The target is ATP synthase subunit delta from Eubacteriales: MSQISHNYAHVLYELHVSKEAITFTTEVLSLNPILLDVLKNPTIPCTQKYNVIDRIFPKELQNFLKVLCFHHSAALLPEILDDYISYSHEQEGILDAVLTYTIKPDPTTTNRIKEALKTKYQKQDVNLTMQEDPALLGGFLINADGQELDYSMRGRLKQLQQKLTWR

The starting binder is a nanobody (VHH): QVQLQESGGGLVQAGGSLRLSCAASRSLSSFRAMNWYRQPPGMQRELVATIYRGGLTDYADSVKGRFTISRDRARNTVYLQMNSLKPEDTGVYYCNARVSPSRYSGEQQYWGQGTQVTVSS

A model of the two together, with the target as the first chain:
């Protein structure tokens, strides 16, 4: 990711825009790719870009988007929004974690996993993404903070195979 | 460690289509972004397409409208659908994954071995 994108994301965070405004903007751009194309296009006058921004995007983000267009940096917007999410979670003590399983755990087990992760990583909250993978052969796998915690049968079998290979 | 395995390259006539696949050894949700790069013969590697964790995509101008990056989270696989191929699209295509910095390390990147795409006129 570029340093310029990181700097814009930090500025965006310090504008204290609502999570709803960020989510809406991301969704609109995702569903309507032409919008980013318009904002990026150097042959379109800034006044026309500003009119599009005023009509479509949340008021909280309008000036930020206009600044991007003025500096010819609208192409960075997808990266900026991703950097913003990562930065905001870091600042707010939110752990992004992925739980992969063969059989979906019940809500009680899911909550216990969240609480254990909060304690392990000293975080205020956990954003837990849940995903099924039958290839685990049972158990579960957790990806968090750049680490992989593998409690799956597939992982145990792989570790046993490695030990036998070195013998 | 993260392993990335590309497949789907080959020889195709100009105007044709190919679909590249990149299978990851880790959940796609654990990456900030997945990228496709290409290296044309005798040239520097260049970014072709990106898909971010949140689902937004971005493309090099040279492929916009012809290439589509997508993913299948259940199969931990990222795809590059390449339509209306031109001889200048010829090169080795690499899958790349970016992982967020952690308290233990800075941002990490992982690369696949590459898959050859050759577009004949």
């Amino acid at each position: 990711m570029s340093q310029i994108s990181h700097n814009y994301a930090h500025v965006l965070y310090e504008l204290h825009v609502s999570k709803e405004a960020i989510t809406f903007t991301t969704e609109v751009l995702s569903l309507n790719p032409i919008l980013l194309d318009v904002l990026k296009n150097p042959t379109i006058p800034c006044t026309q870009k500003y009119n599009v921004i005023d009509r479509i995007f949340p008021k909280e983000l309008q000036n930020f988007l206009k600044v991007l267009c003025f500096h010819h940096s609208a192409a960075l917007l997808p990266e900026i929004l991703d950097d913003y999410i990562s930065y905001s979670h870091e600042q707010e003590g939110i752990l992004d974690a992925v739980l992969t399983y063969t059989i979906k755990p019940d809500p009680t087990t899911t909550n216990r996993i969240k609480e254990a992760l909060k304690t392990k990583y000293q975080k205020q909250d956990v954003n837990l993404t849940m995903q099924e993978d039958p290839a685990l052969l049972g158990g579960f796998l957790i990806n968090a903070d750049g680490q992989e915690l593998d409690y799956s049968m597939r992982g145990r079998l792989k570790q046993l195979q490695q030990k036998l290979t070195w013998r | 460690q993260v392993q990335l395995q590309e497949s789907g390259g080959g020889l195709v006539q100009a105007g044709g289509s190919l679909r590249l696949s990149c299978a990851a050894s880790r959940s796609l949700s654990s990456f900030r972004a997945m990228n496709w790069y290409r290296q044309p013969p005798g040239m520097q590697r260049e970014l072709v397409a990106t898909i971010y964790r949140g689902g937004l995509t971005d493309y090099a101008d040279s492929v916009k409208g012809r290439f589509t990056i997508s993913r299948d989270r259940a199969r931990n696989t990222v795809y590059l659908q390449m339509n209306s191929l031109k001889p200048e699209d010829t090169g080795v295509y690499y899958c790349n994954a970016r992982v967020s910095p952690s308290r233990y390390s800075g941002e990490q990147q992982y690369w696949g071995q590459g898959t050859q795409v050759t577009v004949s006129s």

Residues are numbered sequentially along each chain, not by an antibody scheme. The site is largely helical. Target Thr26, Leu29, Ser30 and Pro78 form a patch against the binder's CDR2, beside an acidic stretch comprising target Glu79, Asp82 and Asp83. CDR1 reaches strand residues including target Gln131 and Asn143, and CDR3 reaches target loop residue Asp145. All structures and binding effects described here are computed, not measured in the laboratory.

## Trial 1: Positions 56, 58 and 101

The binder mutations are Leu56 to Ile, Asp58 to Ser and Pro101 to Arg. Leu56 rests against target Thr26, Leu29, Ser30 and Pro78, Asp58 forms a salt bridge with target Lys40, and Pro101 has no stable contact.

The variant's predicted grip is far tighter than before, and it becomes the running best. Ile56 retains target Leu29, Ser30 and Pro78, Ser58 only grazes target Lys40, and Arg101 meets target Gly146. Binder Arg53 loses a hydrogen bond to target Ser86. Branched isoleucine may fit the patch better, but no mutation can be credited separately.

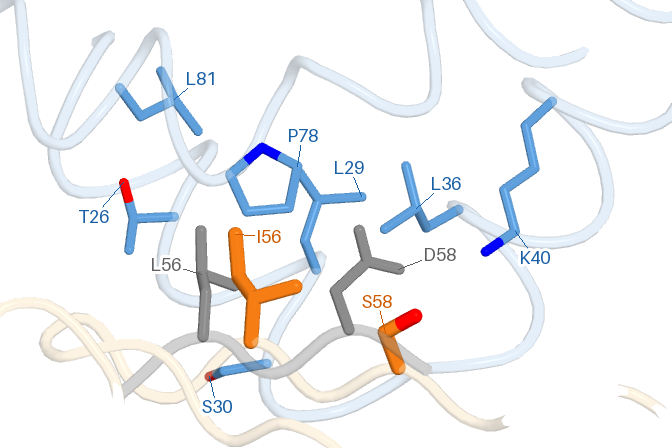
Leu56 to Ile and Asp58 to Ser, old side chains gray and new ones orange, with target residues including Leu29, Ser30, Lys40 and Pro78 in blue. Each close-up shows one of several predicted models, with close polar atoms joined by dashes; a bond that most other predictions lack is treated as absent in the text.

## Trial 2: Positions 26 and 53

Binder Arg26 changes to Val and Arg53 to Met. Arg26 contacts target Asn143, and Arg53 forms a salt bridge with target Asp82.

The variant is predicted to lose affinity and is set aside. Val26 makes no lasting contact, and Met53 holds target Asp82 only through a backbone hydrogen bond. Binder Arg32 also trades its salt bridge to target Asp82 for one to Glu79. Removing positive charge near this acidic surface plausibly contributes.

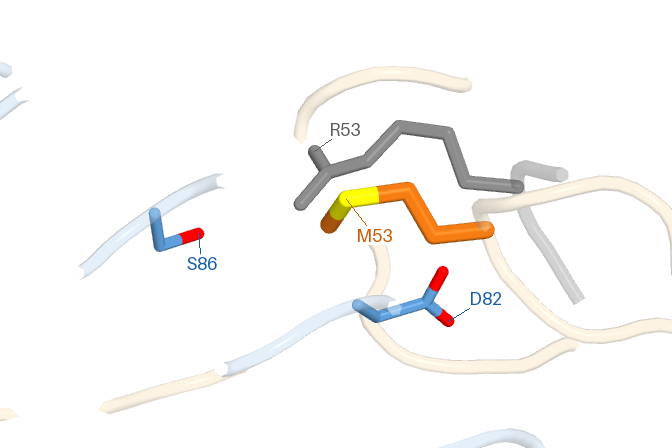
Arg53 to Met beside target Asp82 and Ser86.

## Trial 3: Positions 55 and 98

This trial combines binder Gly55 to Val with Arg98 to Leu. Gly55 brushes target Ser30, while Arg98 pairs with target Glu79.

Introduced into this binder, the pair is a large predicted setback for binding. No reliable pose emerges, so new contacts are unknown. Leucine cannot form a salt bridge, and valine may restrict a backbone conformation that glycine allows.

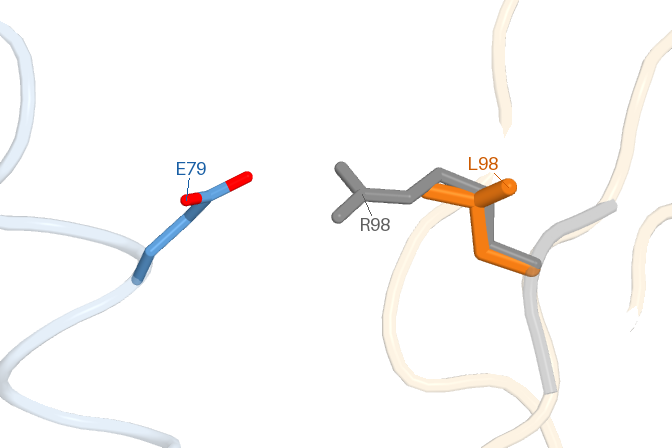
Arg98 to Leu near target Glu79, overlaid on the earlier design's pose.

## Trial 4: Positions 53, 56 and 98

The binder receives Arg53 to Asn, Ile56 to Ser and Arg98 to Lys. The arginines pair with target Asp82 and Glu79, respectively, and Ile56 covers target Leu29, Ser30 and Pro78.

Against the running best, predicted binding is much weaker, and the binder cannot be placed with confidence. Losing both a charge and a hydrophobic side chain from CDR2 is a likely cause. Whether lysine alone would serve at position 98 remains open.

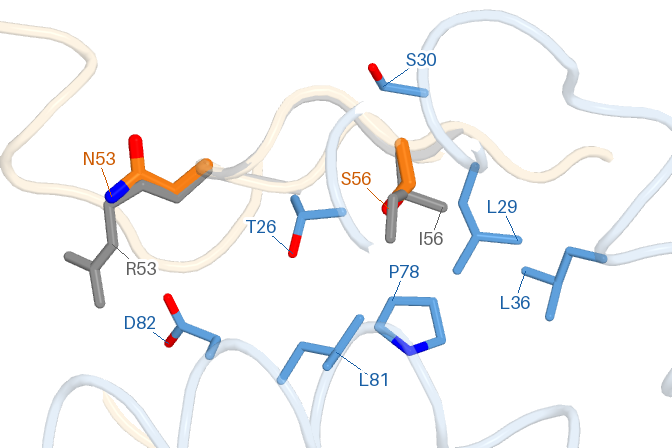
Ile56 to Ser and Arg53 to Asn near target Leu29, Pro78 and Asp82, overlaid on the earlier pose.

## Trial 5: Positions 32 and 56

Binder Arg32 changes to Lys, and Ile56 reverts to Leu. Arg32 forms salt bridges with target Asp82 and Asp83 and a hydrogen bond to the backbone of target Glu79. Ile56 lies on the patch around target Leu29.

The modelled grip is far looser than before, with no dependable pose. Both mutations are conservative, and leucine was accommodated in the starting design, so the known contacts do not explain a loss this large.

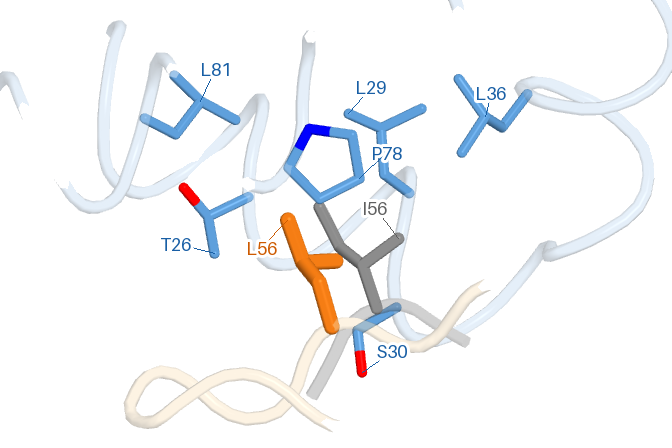
Ile56 to Leu among target Thr26, Leu29, Ser30 and Pro78.

## Trial 6: Positions 53, 58 and 101

The binder mutations are Arg53 to Asn, Ser58 to Ala and Arg101 to Gly. The original residues respectively pair with target Asp82, graze target Lys40 and contact target Gly146.

The variant is expected to lose much of its affinity. None of the new residues keeps a stable contact. The vanished salt bridge is a plausible cause, and glycine may also make CDR3 more flexible.

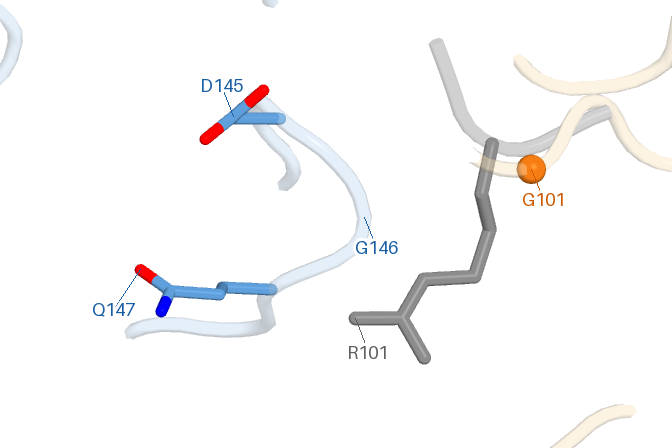
Arg101 to Gly near target Asp145, Gly146 and Gln147.

## Trial 7: Positions 55, 58 and 98

Binder Gly55 changes to Pro, Ser58 to Arg and Arg98 to Tyr. Gly55 and Ser58 lightly touch target Ser30 and Lys40, respectively, and Arg98 pairs with target Glu79.

Together these are a major predicted setback for binding, and the pose is uncertain. Each has a possible cost: proline constrains the backbone, Arg58 brings positive charge toward target Lys40, and tyrosine cannot balance the charge of target Glu79.

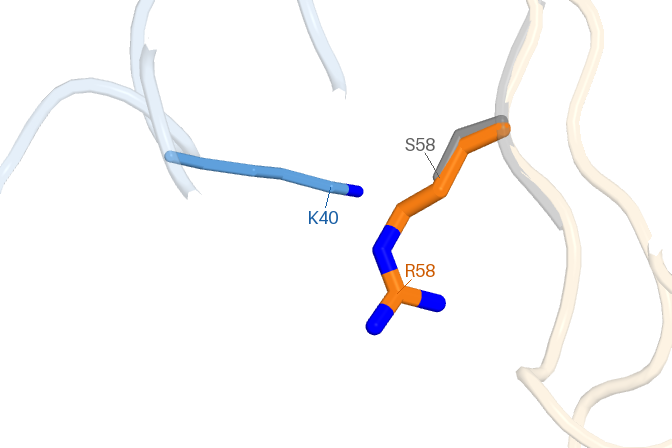
Ser58 to Arg beside target Lys40, overlaid on the earlier pose.

## Trial 8: Positions 52 and 56

This trial pairs binder Tyr52 to Phe with Ile56 to Gly. Both original residues lie against target Pro78, and Ile56 also reaches target Leu29 and Ser30.

Compared with the running best, computed binding is far weaker, without a credible pose. Phenylalanine keeps the aromatic ring whereas glycine removes a whole side chain, so position 56 is the likelier cause, although it is not isolated.

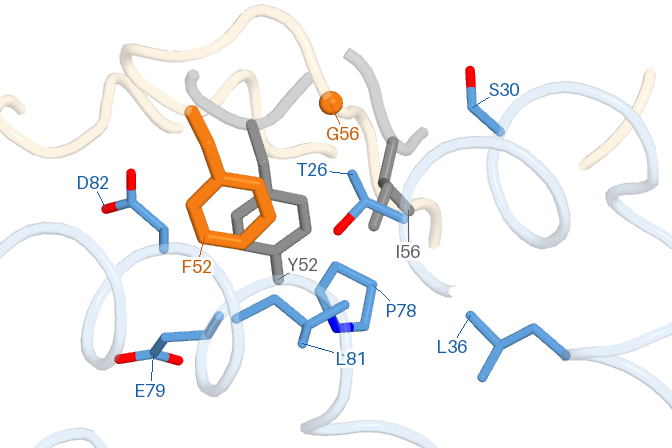
Ile56 to Gly and Tyr52 to Phe near target Ser30, Pro78 and Glu79.

## Trial 9: Positions 55 and 103

Binder Gly55 changes to Glu and Arg103 to Lys. Gly55 skims target Ser30, and Arg103 has no persistent contact in the running best.

The predicted grip is much looser than before. Glu55 still skims target Ser30, Lys103 remains unengaged, and binder Arg73 loses a backbone hydrogen bond to target Gln131. These small shifts explain little. Since valine and proline also accompany large losses, position 55 may depend on glycine's backbone freedom.

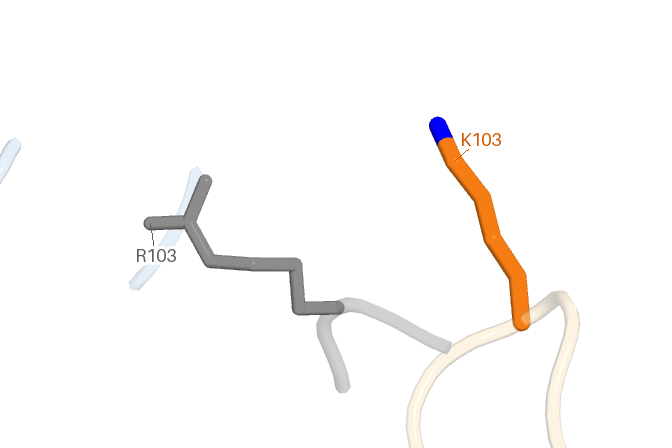
Arg103 to Lys, with the old binder overlaid on the new pose and no target residue close enough to draw.

## Trial 10: Positions 27, 32 and 53

The binder receives Ser27 to Thr, Arg32 to Val and Arg53 to Gln. Ser27 hydrogen-bonds to target Gln131, Arg32 engages target Glu79, Asp82 and Asp83, and Arg53 pairs with target Asp82.

The variant is predicted to lose affinity sharply, and no trustworthy pose is found. Neutralizing both arginines probably leaves the target's aspartates without charged partners.

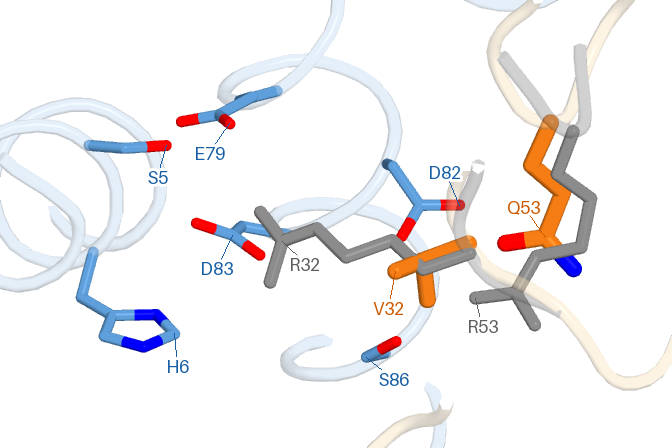
Arg32 to Val and Arg53 to Gln near target Glu79, Asp82 and Asp83, overlaid on the earlier pose.

## Trial 11: Positions 32, 56 and 98

Binder Arg32 changes to Val, Ile56 to Gly and Arg98 to Leu. The arginines face the target's acidic stretch, and Ile56 covers the patch around target Leu29.

In this binder, the combination is a severe predicted setback for binding. The pose changes: Val32 meets target Val98, Leu98 lies against target Val98, Thr129 and Gln131, and Gly56 is disengaged. The alternative contacts apparently cannot replace the original charge pairing and packing.

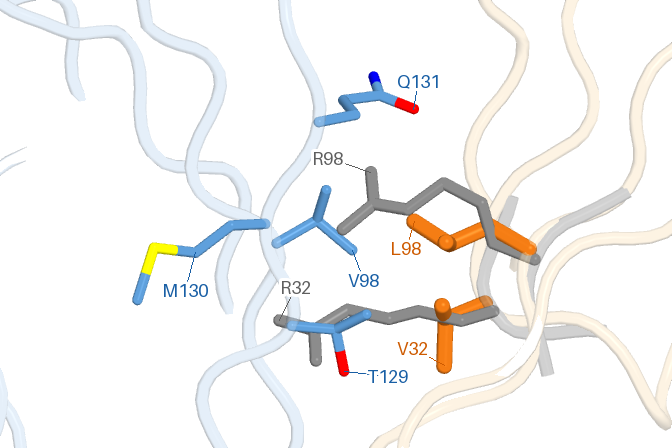
Arg32 to Val and Arg98 to Leu near target Val98, Thr129 and Gln131, with the old binder overlaid on the new pose.

## Trial 12: Positions 32 and 52

The binder mutations are Arg32 to Tyr and Tyr52 to Gln. Arg32 engages target Glu79, Asp82 and Asp83, and Tyr52 rests on target Pro78.

Relative to the running best, expected binding is far weaker, and placement is unreliable. The loss may reflect the missing positive charge, the missing ring against the proline, or both.

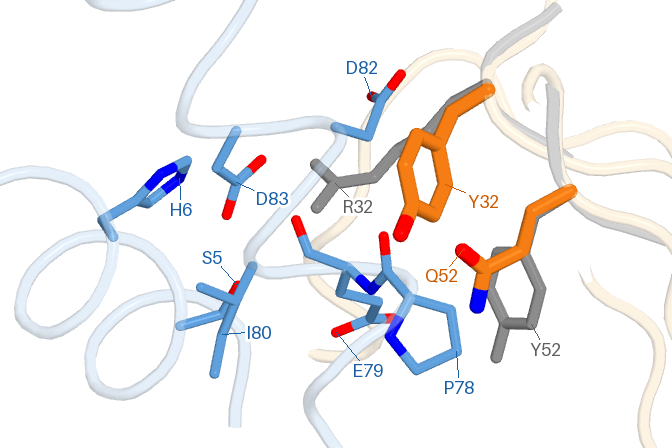
Arg32 to Tyr and Tyr52 to Gln near target Pro78, Asp82 and Asp83, overlaid on the earlier pose.

## Trial 13: Positions 32, 54 and 103

Binder Arg32 changes to Lys, Gly54 to Leu and Arg103 to Tyr. Arg32 engages the target's acidic stretch, Gly54 has only glancing contact with target Thr26 and Ser30, and Arg103 has no stable partner.

The predicted grip is tighter than before, and this variant becomes the running best. Lys32 keeps the salt bridge to target Asp83. Leu54 nestles against target Thr26, Leu81, Asp82 and Ile85 and makes a backbone hydrogen bond to target Ser30. Tyr103 lies against target His6, Asp83, Ser86 and Tyr87 and hydrogen-bonds to the His6 backbone.

The added packing probably outweighs lost contacts, including hydrogen bonds to target Gln131. Lys32 also appears in trial 5, so its effect may depend on the accompanying mutations.

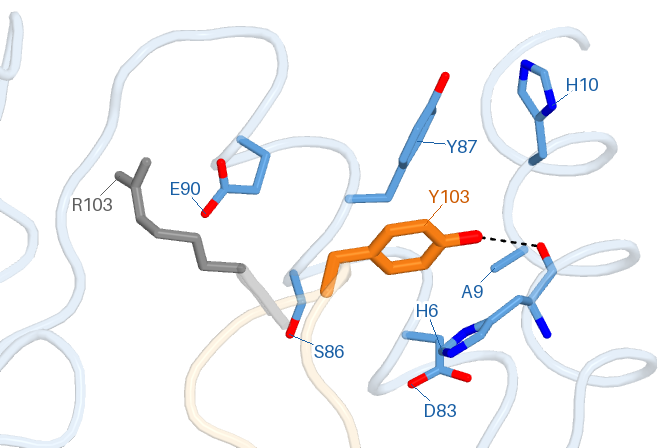
Arg103 to Tyr near target His6, Asp83, Ser86 and Tyr87, with the old binder overlaid on the new pose.

## Trial 14: Positions 32, 54 and 56

The binder receives Lys32 to Val, Leu54 to Gly and Ile56 to Gly. Lys32 pairs with target Asp83, Leu54 contacts target Thr26, Leu81, Asp82 and Ile85, and Ile56 contacts target Leu29 and Pro78.

The variant is expected to lose affinity heavily, with no well-defined pose. Stripping CDR2 of these hydrophobic side chains while removing a salt bridge likely leaves too little to anchor it.

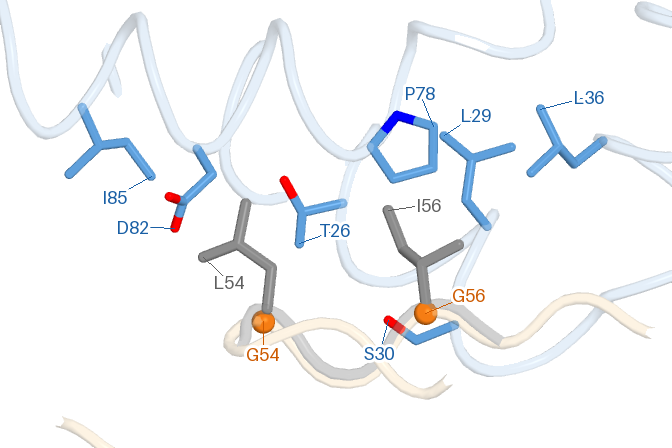
Leu54 to Gly and Ile56 to Gly near target Thr26, Leu29, Pro78 and Ile85, overlaid on the earlier pose.

## Trial 15: Positions 53 and 104

Binder Arg53 changes to Ser and Tyr104 to Phe. Arg53 forms a salt bridge with target Asp82, while Tyr104 lies against target Glu90 and hydrogen-bonds to target Gln91.

Introduced together, these are a predicted setback for binding. Ser53 offers target Asp82 only a hydrogen bond, Phe104 scarcely reaches target Glu90, and binder Leu54 loses its backbone bond to target Ser30. Either the missing charge or the missing tyrosine hydroxyl could be responsible.

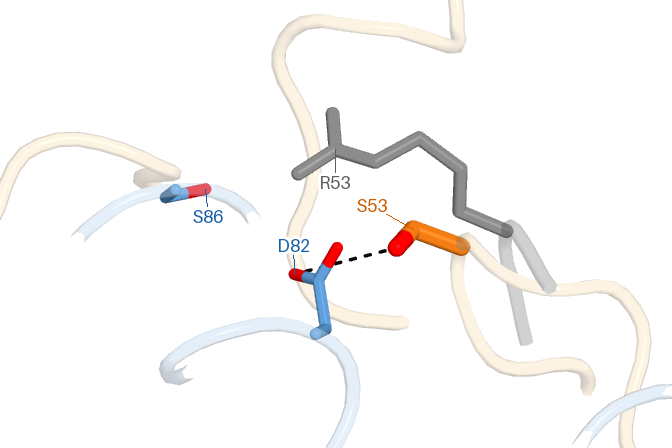
Arg53 to Ser beside target Asp82 and Ser86.

## Trial 16: Positions 99 and 106

This trial combines binder Val99 to Tyr with Gly106 to Ala. Neither CDR3 residue has a stable target contact.

Against the running best, predicted binding is stronger, and both mutations are carried forward. Tyr99 only grazes target Gly146, and Ala106 remains unengaged. Binder Arg26 gains a hydrogen bond to the backbone of target Gly146, and binder Ser27 settles against target Asn143, although binder Tyr103 loses its bond to the backbone of target His6. The benefit may be indirect, through loop shape or rigidity.

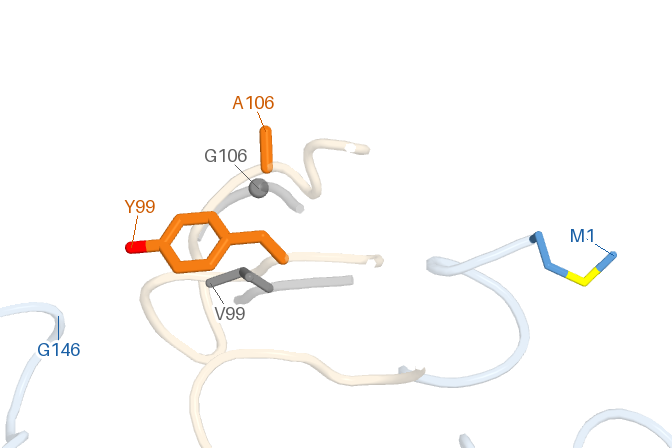
Val99 to Tyr and Gly106 to Ala, with target Met1 and Gly146.

## Trial 17: Positions 27, 99 and 101

Binder Ser27 changes to Asn, Tyr99 to Phe and Arg101 to Tyr. Ser27 contacts target Asn143, Tyr99 brushes target Gly146, and Arg101 brushes target Asp145 and Gly146.

The modelled grip is about as tight as before, so the running best stands. Asn27 adds contact with target Val98, Phe99 has no steady partner, and Tyr101 grazes target Gly146. These peripheral positions seem tolerant, although opposing effects could cancel.

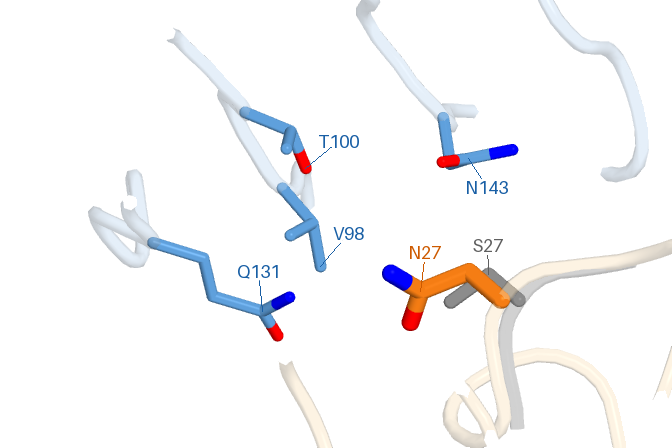
Ser27 to Asn near target Val98, Gln131 and Asn143.

## Final design and preferences of the site

The best design overall is the trial 16 variant: QVQLQESGGGLVQAGGSLRLSCAASRSLSSFKAMNWYRQPPGMQRELVATIYRLGITSYADSVKGRFTISRDRARNTVYLQMNSLKPEDTGVYYCNARYSRSYYSAEQQYWGQGTQVTVSS

It carries the mutations of trials 1, 13 and 16 and is predicted to bind far better than the starting design, with a confidently modelled interface.

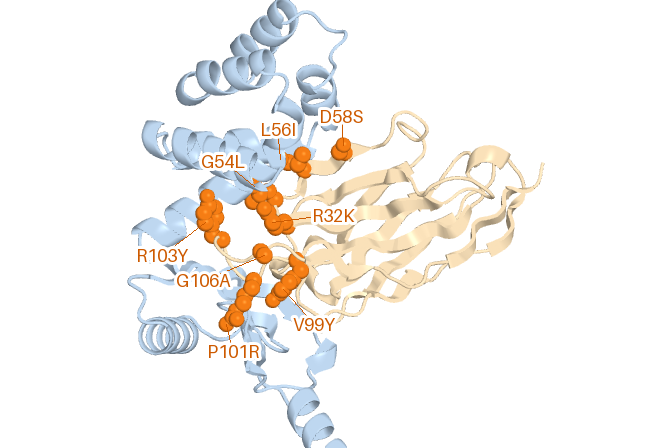
The final complex, target pale blue and binder pale orange, with side chains that differ from the start as orange spheres.

The predictions favor positive charge facing the target's acidic stretch: binder Lys32 at Asp83, Arg53 at Asp82 and Arg98 at Glu79. They favor hydrophobic coverage from CDR2, with Tyr52 on target Pro78, Leu54 against target Thr26, Leu81 and Ile85, and Ile56 against target Leu29 and Pro78. In CDR3, they favor tyrosines at position 103, beside target His6, His10 and Tyr87, and position 104, beside target Glu90.

Because every trial combines mutations, these preferences are inferred from patterns. The predictions argue against neutralizing binder positions 32, 53 or 98, shrinking Ile56 to serine or glycine, and replacing Gly55.